The target was a MarR family transcriptional regulator from Actinomycetes.

Target sequence: MQLIEQHSAGSSAGFLLWHANLRWQRTLTDVLAPMGLTHVQFVVLSTVWWLGRAGDAPRQGEVAEHGGLDTAMTSQVTNALVAKGWIVRGQDPSDGRVSLLYLSPSGRELTELAVVSLDEAERAFFAAAGEQAGDRTRLIEVLRLLADRDERGSRQSD

Starting nanobody, numbered sequentially rather than by an antibody scheme: QVQLQESGGGLVQPGGSLRLSCAASGSTFDIVIMGWYRQAPGKQRELVAAIAINGATKYADSVKGRFTISRDNAKNTVYLQMNSLKPEDTAVYYCTAILLDGAIRYWGQGTQVTVSS

Modelled complex:
């Protein structure tokens, strides 16, 4: 019976995902806390860093959308990062009601070092996924499908 | 306030080595990044290497494989081991520290490194 199999702790994908995520969240905290960053602060910083890589400053709304954060959370986190001097807020010249976000010089250094730290932590954390080269690629493919399905509701709006 | 004091600069032949040190003193509890910038005459100051309190490092492409940054957190001191030095490495090297409040960055006075035959 599928109900019994789904509630088995050893074979439940949902249960394993939950526990793996708890351990991943702990790893993120251990990396970011000494640098004075929460996970959501890093999401905002890294999103500004990524979207701004071509030289254009992203709009705050774009940062929220790309980072998967709601508008209120993005605003609150951005305010904290501005207060710490990691992010600078500007106005869109074409619409003064629109905020543009860019990293301060020190914020760029902090963000880039945090990215290096998390890249290493990610490799170490997911090393258990397999010793063969294709195992990590297959894991990424599965995770991409699951993450896209979680976002399909907003993409399929009328 | 944070004060940064560099040492270890000097004149060296191409292919030689130098080790720079930078000791931080004062209110050092909030330092999250230390690093080295350099400025050659007539050029803009550029990043050489940086190290975060958690040990993560970043290097300029021009020095990767030749320079190694390290940090002694107990002494609030950062080191730059410079091997295989080239004339292009000739510059004033500045130590820098960035605090948890990212609006606050400190600079040392600089130490001259000259690579000449």
């Amino acid at each position: 019976m599928q109900l019994i199999e789904q509630h088995s702790a050893g074979s439940s994908a949902g249960f394993l995902l939950w526990h793996a995520n708890l351990r991943w969240q702990r790893t993120l905290t251990d990396v970011l806390a000494p640098m004075g960053l929460t996970h959501v602060q890093f999401v905002v910083l890294s999103t500004v860093w990524w979207l701004g890589r071509a030289g254009d400053a992203p709009r705050q709304g774009e940062v929220a959308e790309h980072g998967g954060l709601d508008t209120a959370m993005t605003s609150q986190v951005t305010n904290a990062l501005v207060a710490k001097g990691w992010i600078v807020r500007g106005q869109d010249p074409s619409d003064g009601r629109v905020s543009l976000l860019y990293l301060s010089p020190s914020g760029r250094e902090l963000t880039e070092l945090a990215v290096v730290s998390l890249d290493e932590a990610e490799r170490a954390f997911f090393a258990a996924a397999g010793e063969q080269a294709g195992d990590r690629t297959r894991l990424i493919e599965v995770l991409r499908l699951l993450a896209d399905r979680d976002e399909r509701g907003s993409r399929q709006s009328d | 306030q944070v004060q940064l004091q560099e040492s270890g600069g000097g004149l060296v032949q191409p292919g030689g080595s130098l080790r720079l040190s930078c000791a931080a003193s004062g209110s050092t509890f909030d330092i999250v990044i230390m690093g080295w910038y350099r400025q050659a005459p007539g050029k803009q100051r550029e990043l050489v290497a940086a190290i975060a309190i958690n040990g993560a490092t970043k290097y300029a492409d021009s020095v990767k494989g030749r320079f190694t940054i390290s940090r002694d957190n107990a002494k609030n001191t950062v080191y730059l081991q410079m091997n295989s030095l080239k004339p292009e490495d000739t510059a004033v090297y500045y130590c820098t520290a960035i605090l948890l409040d990212g609006a606050i960055r400190y600079w040392g006075q600089g130490t001259q490194v000259t690579v000449s035959s």

All structures here, and all verdicts on whether a mutation helped or hurt binding, came from computation, not measurement.

Round 1 applied I98N+D101E+G102I to CDR3 of the starting design, the initial reference. I98 lay against the target's W86, S106 and E109, D101 grazed target residues 83 to 85, and G102 formed a backbone hydrogen bond with target K84. The combination was predicted to be strongly deleterious, and no reliable binding pose emerged. A polar amide probably made a poor substitute for isoleucine beside a tryptophan ring, although the three mutations could not be separated.

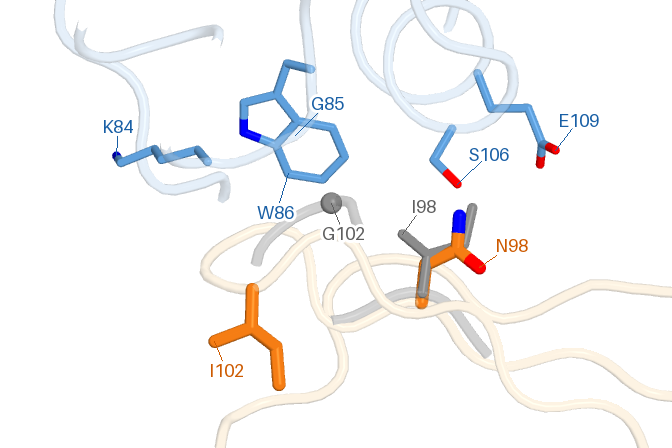
I98N and G102I on the reference pose near target K84, W86 and E109, with old side chains gray, new ones orange and target residues blue. In every panel, a dashed line is a polar contact in that particular model; the discussion ignores those that don't recur across predictions.

Round 2 tested L100M+A103I, also in CDR3. L100 only brushed the target's M35, G36, K84 and W86, and A103 its K84 and G85. The pair was expected to reduce affinity. M100 rested on target G36, while I103 leaned on target K84 and hydrogen-bonded to its backbone. These added contacts did not explain the decline.

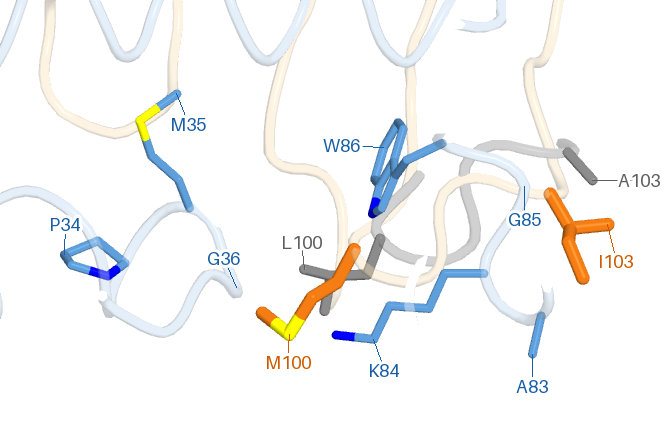
L100M and A103I beside target M35, G36, K84 and W86.

In round 3, A52Y+G102R enlarged two small residues. A52 in CDR2 sat against target L113, and G102 held the backbone bond to target K84. Binding was predicted to diminish sharply, with no dependable placement of the nanobody. Tyrosine may not have fitted where a methyl group already reached the target helix, and arginine brought positive charge near a lysine.

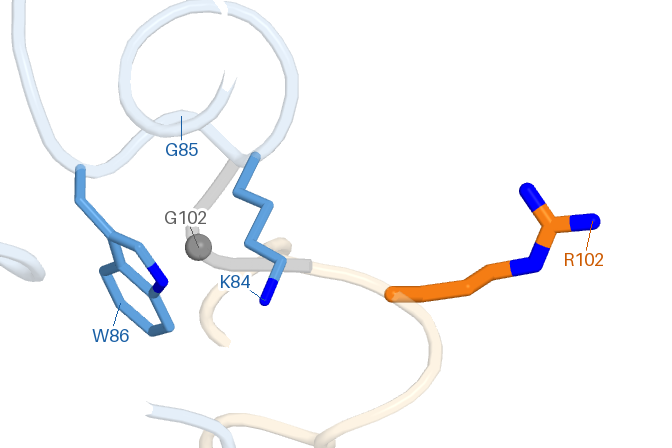
G102R on the reference pose beside target K84, G85 and W86.

Round 4 combined L100V+R105S in CDR3. L100 made only glancing contacts, whereas R105 formed a salt bridge with target E109. A large reduction in affinity was expected, and the pose became uncertain. Serine has neither the charge nor the reach of arginine, so loss of the salt bridge was a plausible cause.

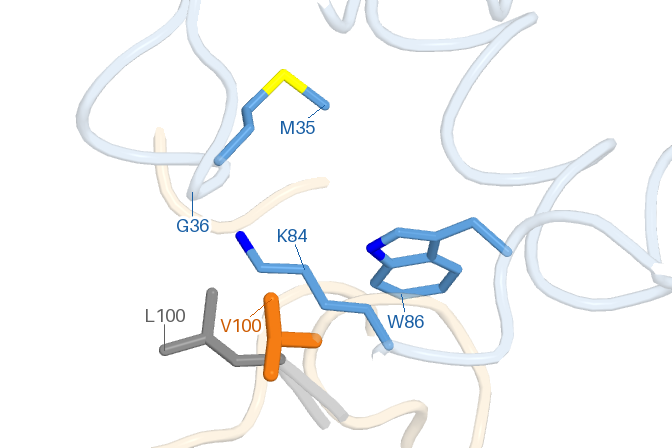
L100V on the reference pose near target M35, G36 and W86.

Round 5 introduced A50G+T57S+I98S. In CDR2, A50 lightly touched the target's E109 and L113, and T57 its L113 and V116, while I98 covered target W86, S106 and E109. The set was predicted to be highly deleterious and gave no credible complex. Each mutation removed carbon atoms, and the lost nonpolar surface at binder position 98 probably mattered most.

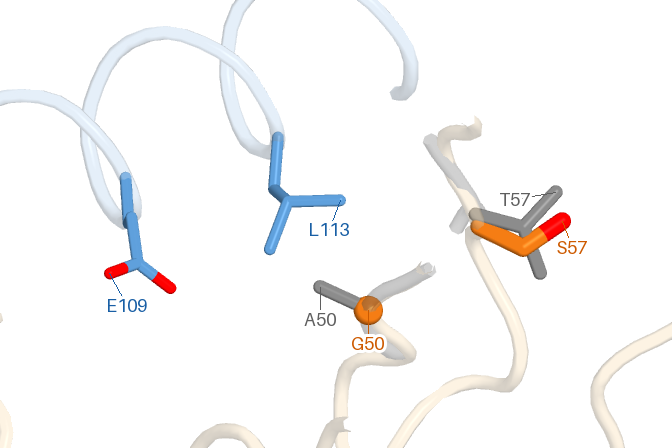
T57S and A50G on the reference pose facing target E109 and L113.

Round 6, I33Y+I98Y, turned two isoleucines into aromatics. I33 in CDR1 nestled against the target's E109, L110 and L113, and I98 adjoined target W86. Predicted binding diminished greatly, and the nanobody found no convincing pose. Rigid rings may have been too large for sites that isoleucine already filled.

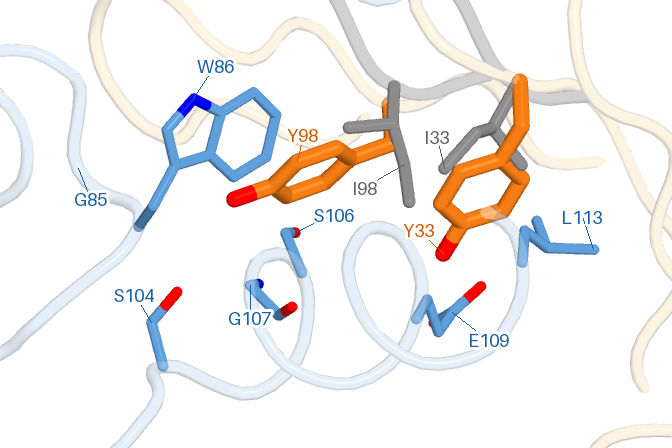
I33Y and I98Y on the reference pose near target W86, S106, E109 and L113.

Round 7 made I33L+A50W+R105H. All three original residues touched target E109: I33 through close packing, A50 marginally and R105 through its salt bridge. The variant was expected to reduce affinity severely, and its placement was unreliable. Tryptophan could have crowded the target helix, leucine branches differently from isoleucine, and the mostly uncharged histidine was unlikely to keep the ion pair.

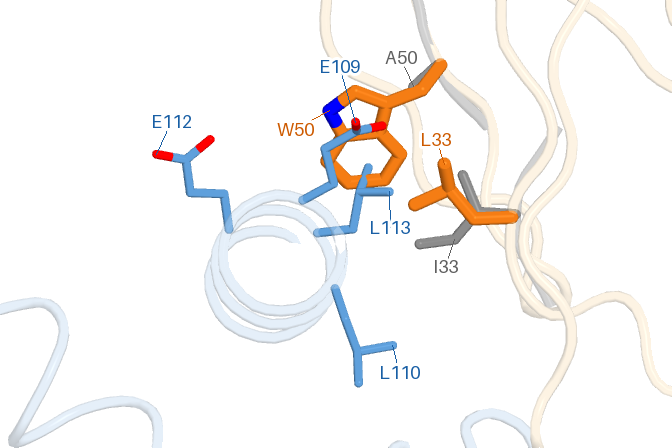
I33L and A50W on the reference pose against target E109, L110 and L113.

Round 8 paired N54L+R105K. N54 in CDR2 hydrogen-bonded to target S117, and R105 paired with target E109. These mutations were predicted to be strongly deleterious, leaving no trustworthy pose. A leucine side chain cannot hydrogen-bond. Lysine keeps the positive charge but lacks arginine's forked tip, so either substitution could have weakened a polar anchor.

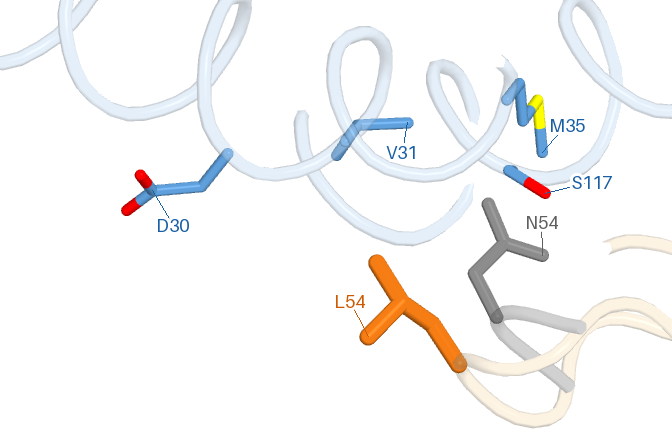
N54L with target D30, V31, M35 and S117.

In round 9 the mutations were N54A+L100M, replacing the partner of target S117 and the leucine that skirted target G36. They were predicted to diminish binding greatly. The nanobody adopted a different pose, with A54 against the target's R108 and E112, a backbone hydrogen bond to that E112, and M100 on target W50. Since L100M had also appeared in the milder decline of round 2, the asparagine may have helped hold the original orientation.

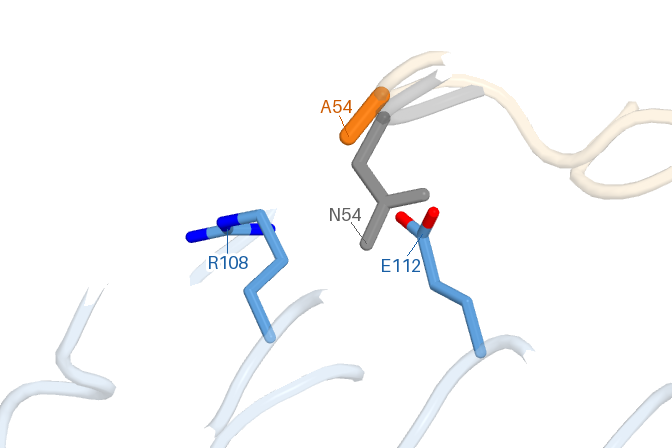
N54A near target R108 and E112, with the old binder laid onto the variant's pose.

Round 10 tried F29S+G102M. F29 in CDR1 had no persistent target contact, and G102 supplied the backbone bond to target K84. The pair was predicted to be beneficial and became the reference. S29 stayed clear of the target, and M102 only skimmed target residues 83 to 85. However, binder A103 now lay against target W86 and made a backbone hydrogen bond to target S106. CDR3 had apparently settled into a better fit, though neither mutation could be credited alone. Glycine was evidently not essential at binder position 102.

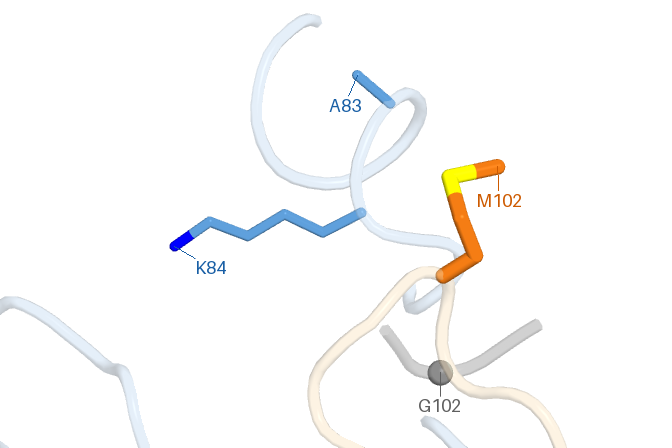
G102M beside target A83 and K84, with the old binder laid onto the variant's pose.

Round 11 added K58L+L99R+I104K. In this reference, K58 of CDR2 rested on target E112. In CDR3, L99 grazed target W86 and I104 made no lasting contact. The set was expected to enhance affinity and was carried forward. L58 touched both E112 and L113 of the target, while R99 and K104 remained peripheral. Binder L100 gained contact with target G36, although binder V32 lost target L110 and binder I98 lost target E109. A nonpolar side chain beside target L113 was a plausible source of the gain.

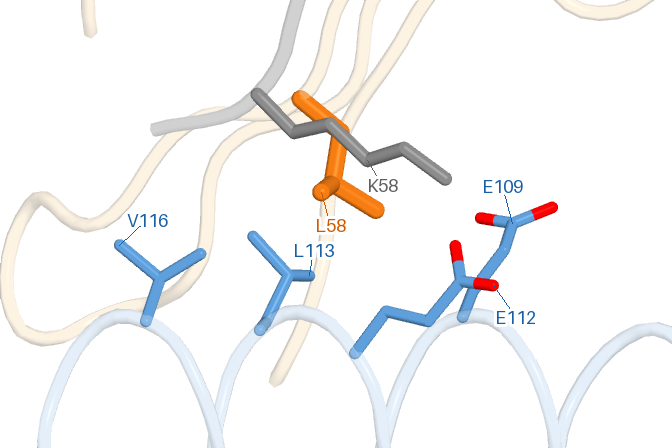
K58L facing target E112, L113 and V116.

Round 12 made A50N+L58I in CDR2. A50 had scarcely reached the target's E109 and L113, and L58 lay on its E112 and L113. The pair was predicted to boost binding, so it became the reference. N50 hydrogen-bonded to target E109, I58 extended its contacts to target V116, and binder V32 regained target L110. Both mutations seemed well matched to their surroundings, one offering a donor to a carboxylate and the other covering more of a hydrophobic helix face.

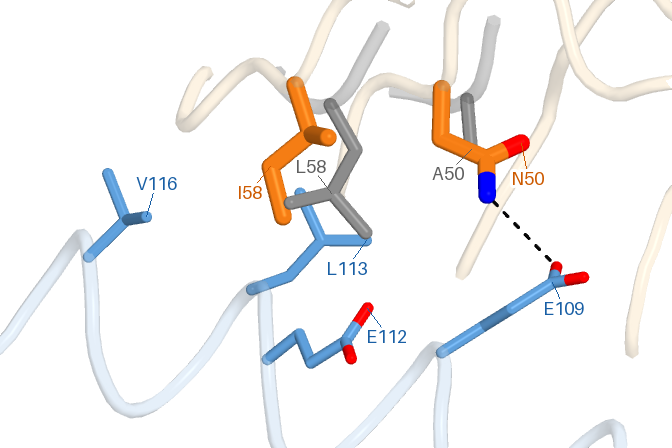
L58I and A50N along target E109, E112, L113 and V116.

Round 13 tested I33W+I58F+R105L. The two isoleucines flanked target L113, and R105 still formed its salt bridge with target E109. The predicted effect was severely deleterious, with no well-defined complex. The aromatic rings probably overfilled their sites, and leucine could not pair with a glutamate.

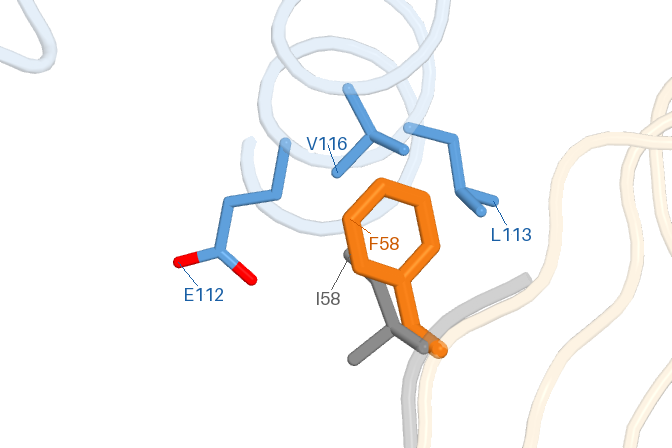
I58F on the reference pose beside target E112, L113 and V116.

Round 14 placed N54Y+A56F in CDR2. N54 bonded to target S117, and A56 just reached the target's L113, V116 and S117. Affinity was expected to fall steeply, and no reliable pose was found. Two rings in this short turn may have both disrupted the hydrogen bond and pushed the loop off the helix.

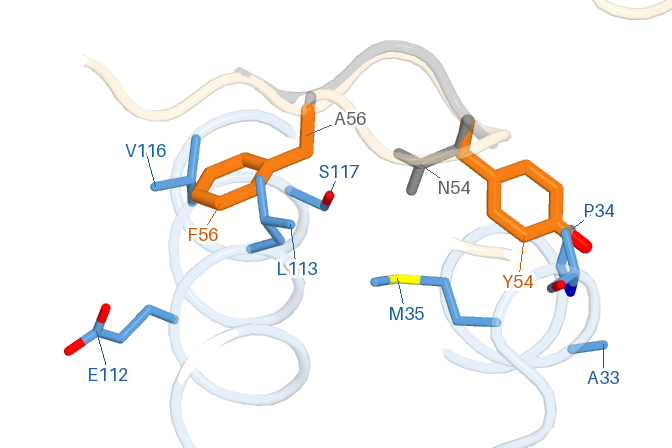
A56F and N54Y on the reference pose near target P34, L113, V116 and S117.

Round 15 involved V32I+L100I. V32 in CDR1 contacted the target's M35 and L110, and L100 its G36. The pair was predicted to be deleterious. I32 kept target M35 but traded L110 for W86, while I100 touched target M35 as well as G36. The lost L110 contact might have contributed, but round 11 had tolerated the same loss, so the contacts gave no clear explanation.

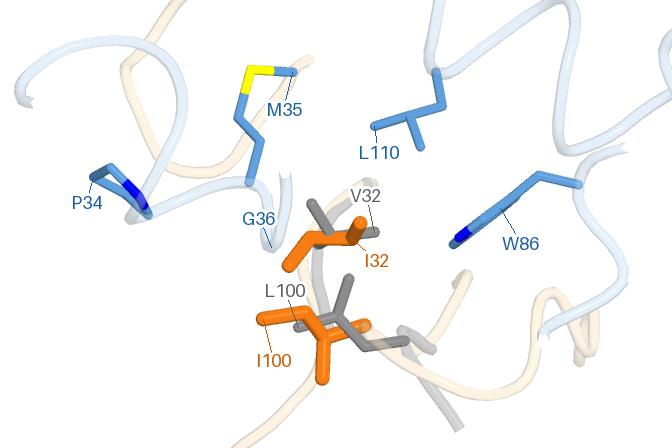
V32I and L100I among target M35, G36, W86 and L110.

Round 16 introduced A56L+I58R. A56 sat loosely by the target's L113, V116 and S117, and I58 spanned its E112, L113 and V116. Binding was predicted to diminish greatly. L56 pressed against all three of its target neighbours, and R58 formed a salt bridge with target E112 but gave up V116. Binder A52 also lost target L113. The added bulk may have lifted CDR2, at a cost that a new ion pair could not repay.

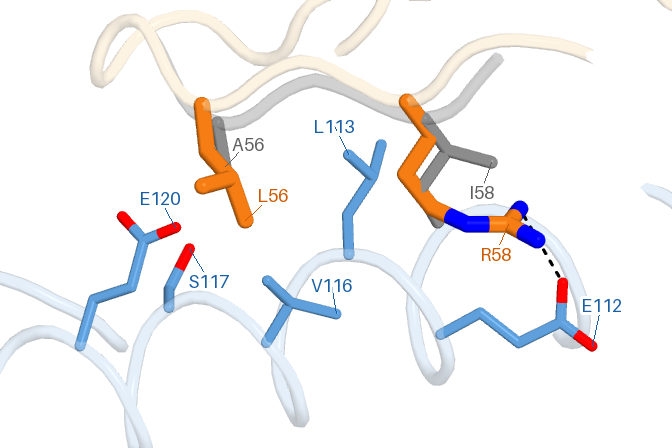
I58R and A56L along target E112, L113, V116 and S117.

Round 17 combined I51M+I98G. I51 in CDR2 had no steady partner on the target, while I98 lay on target W86 and S106. The pair was expected to reduce affinity drastically and yielded no credible pose. Glycine probably left a gap beside the tryptophan and loosened CDR3, although an internal effect of M51 remained possible.

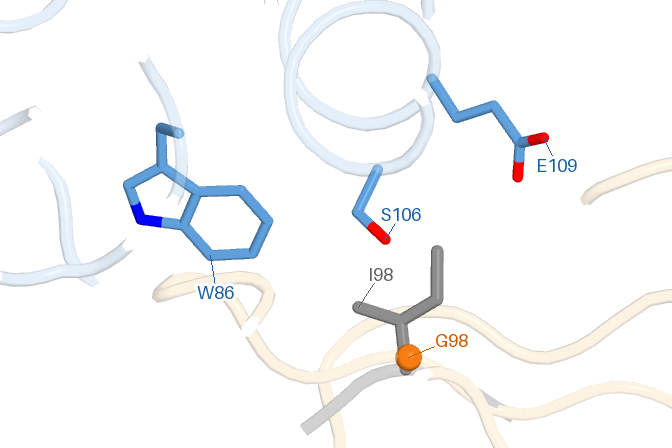
I98G on the reference pose near target W86, S106 and E109.

Round 18 applied I33L+N54D+A56G. I33 contacted the target's E109, L110 and L113, N54 bonded to its S117, and A56 lay lightly alongside. The set was predicted to be strongly deleterious, and the pose could not be established. Leucine may have fitted less well than isoleucine, aspartate brought negative charge toward an acidic helix, and glycine added flexibility.

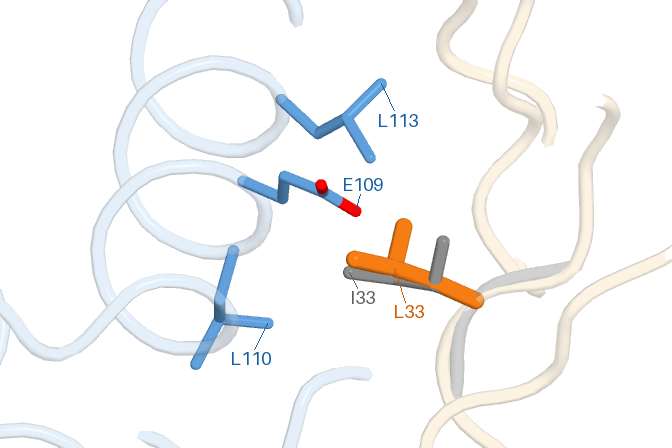
I33L on the reference pose against target E109, L110 and L113.

The best design overall was the reference from round 12, carrying F29S+A50N+K58I+L99R+G102M+I104K relative to the start. It had a confidently modelled interface and was predicted to bind far better than the starting nanobody.

Final sequence: QVQLQESGGGLVQPGGSLRLSCAASGSTSDIVIMGWYRQAPGKQRELVANIAINGATIYADSVKGRFTISRDNAKNTVYLQMNSLKPEDTAVYYCTAIRLDMAKRYWGQGTQVTVSS

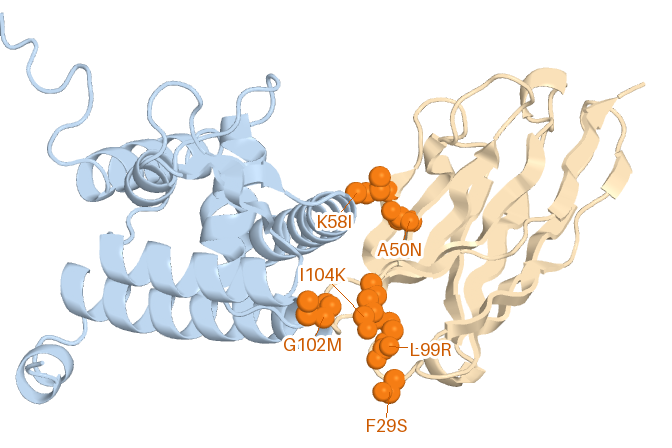
The whole final complex, with the target pale blue, the binder pale orange and side chains that differ from the start as orange spheres.

The predictions favored compact nonpolar side chains against the target's hydrophobic surface. Binder I33, A52 and I58 surrounded target L113, with I58 also reaching V116. Binder V32 met target M35 and L110, and binder I53 and L100 met target P34 and G36, respectively. Binder I98 and A103 lay against target W86, with the A103 backbone bonding to target K84 and S106.

Among polar contacts, the predictions favored hydrogen-bond donors and a positive charge around target E109, supplied by binder Y37, N50 and R105, and a neutral amide at binder position 54 for target S117.

Every variant that replaced binder I33, N54, I98 or R105 had much weaker predicted binding, even with substitutions as mild as I33L or R105K. The predictions also disfavored aromatic rings at binder positions 33, 50, 52, 54, 56, 58 and 98, and favored an aliphatic residue over a charged one at 58. Because mutations always came in groups, these preferences remained inferences, and extra contacts alone did not guarantee better predicted binding.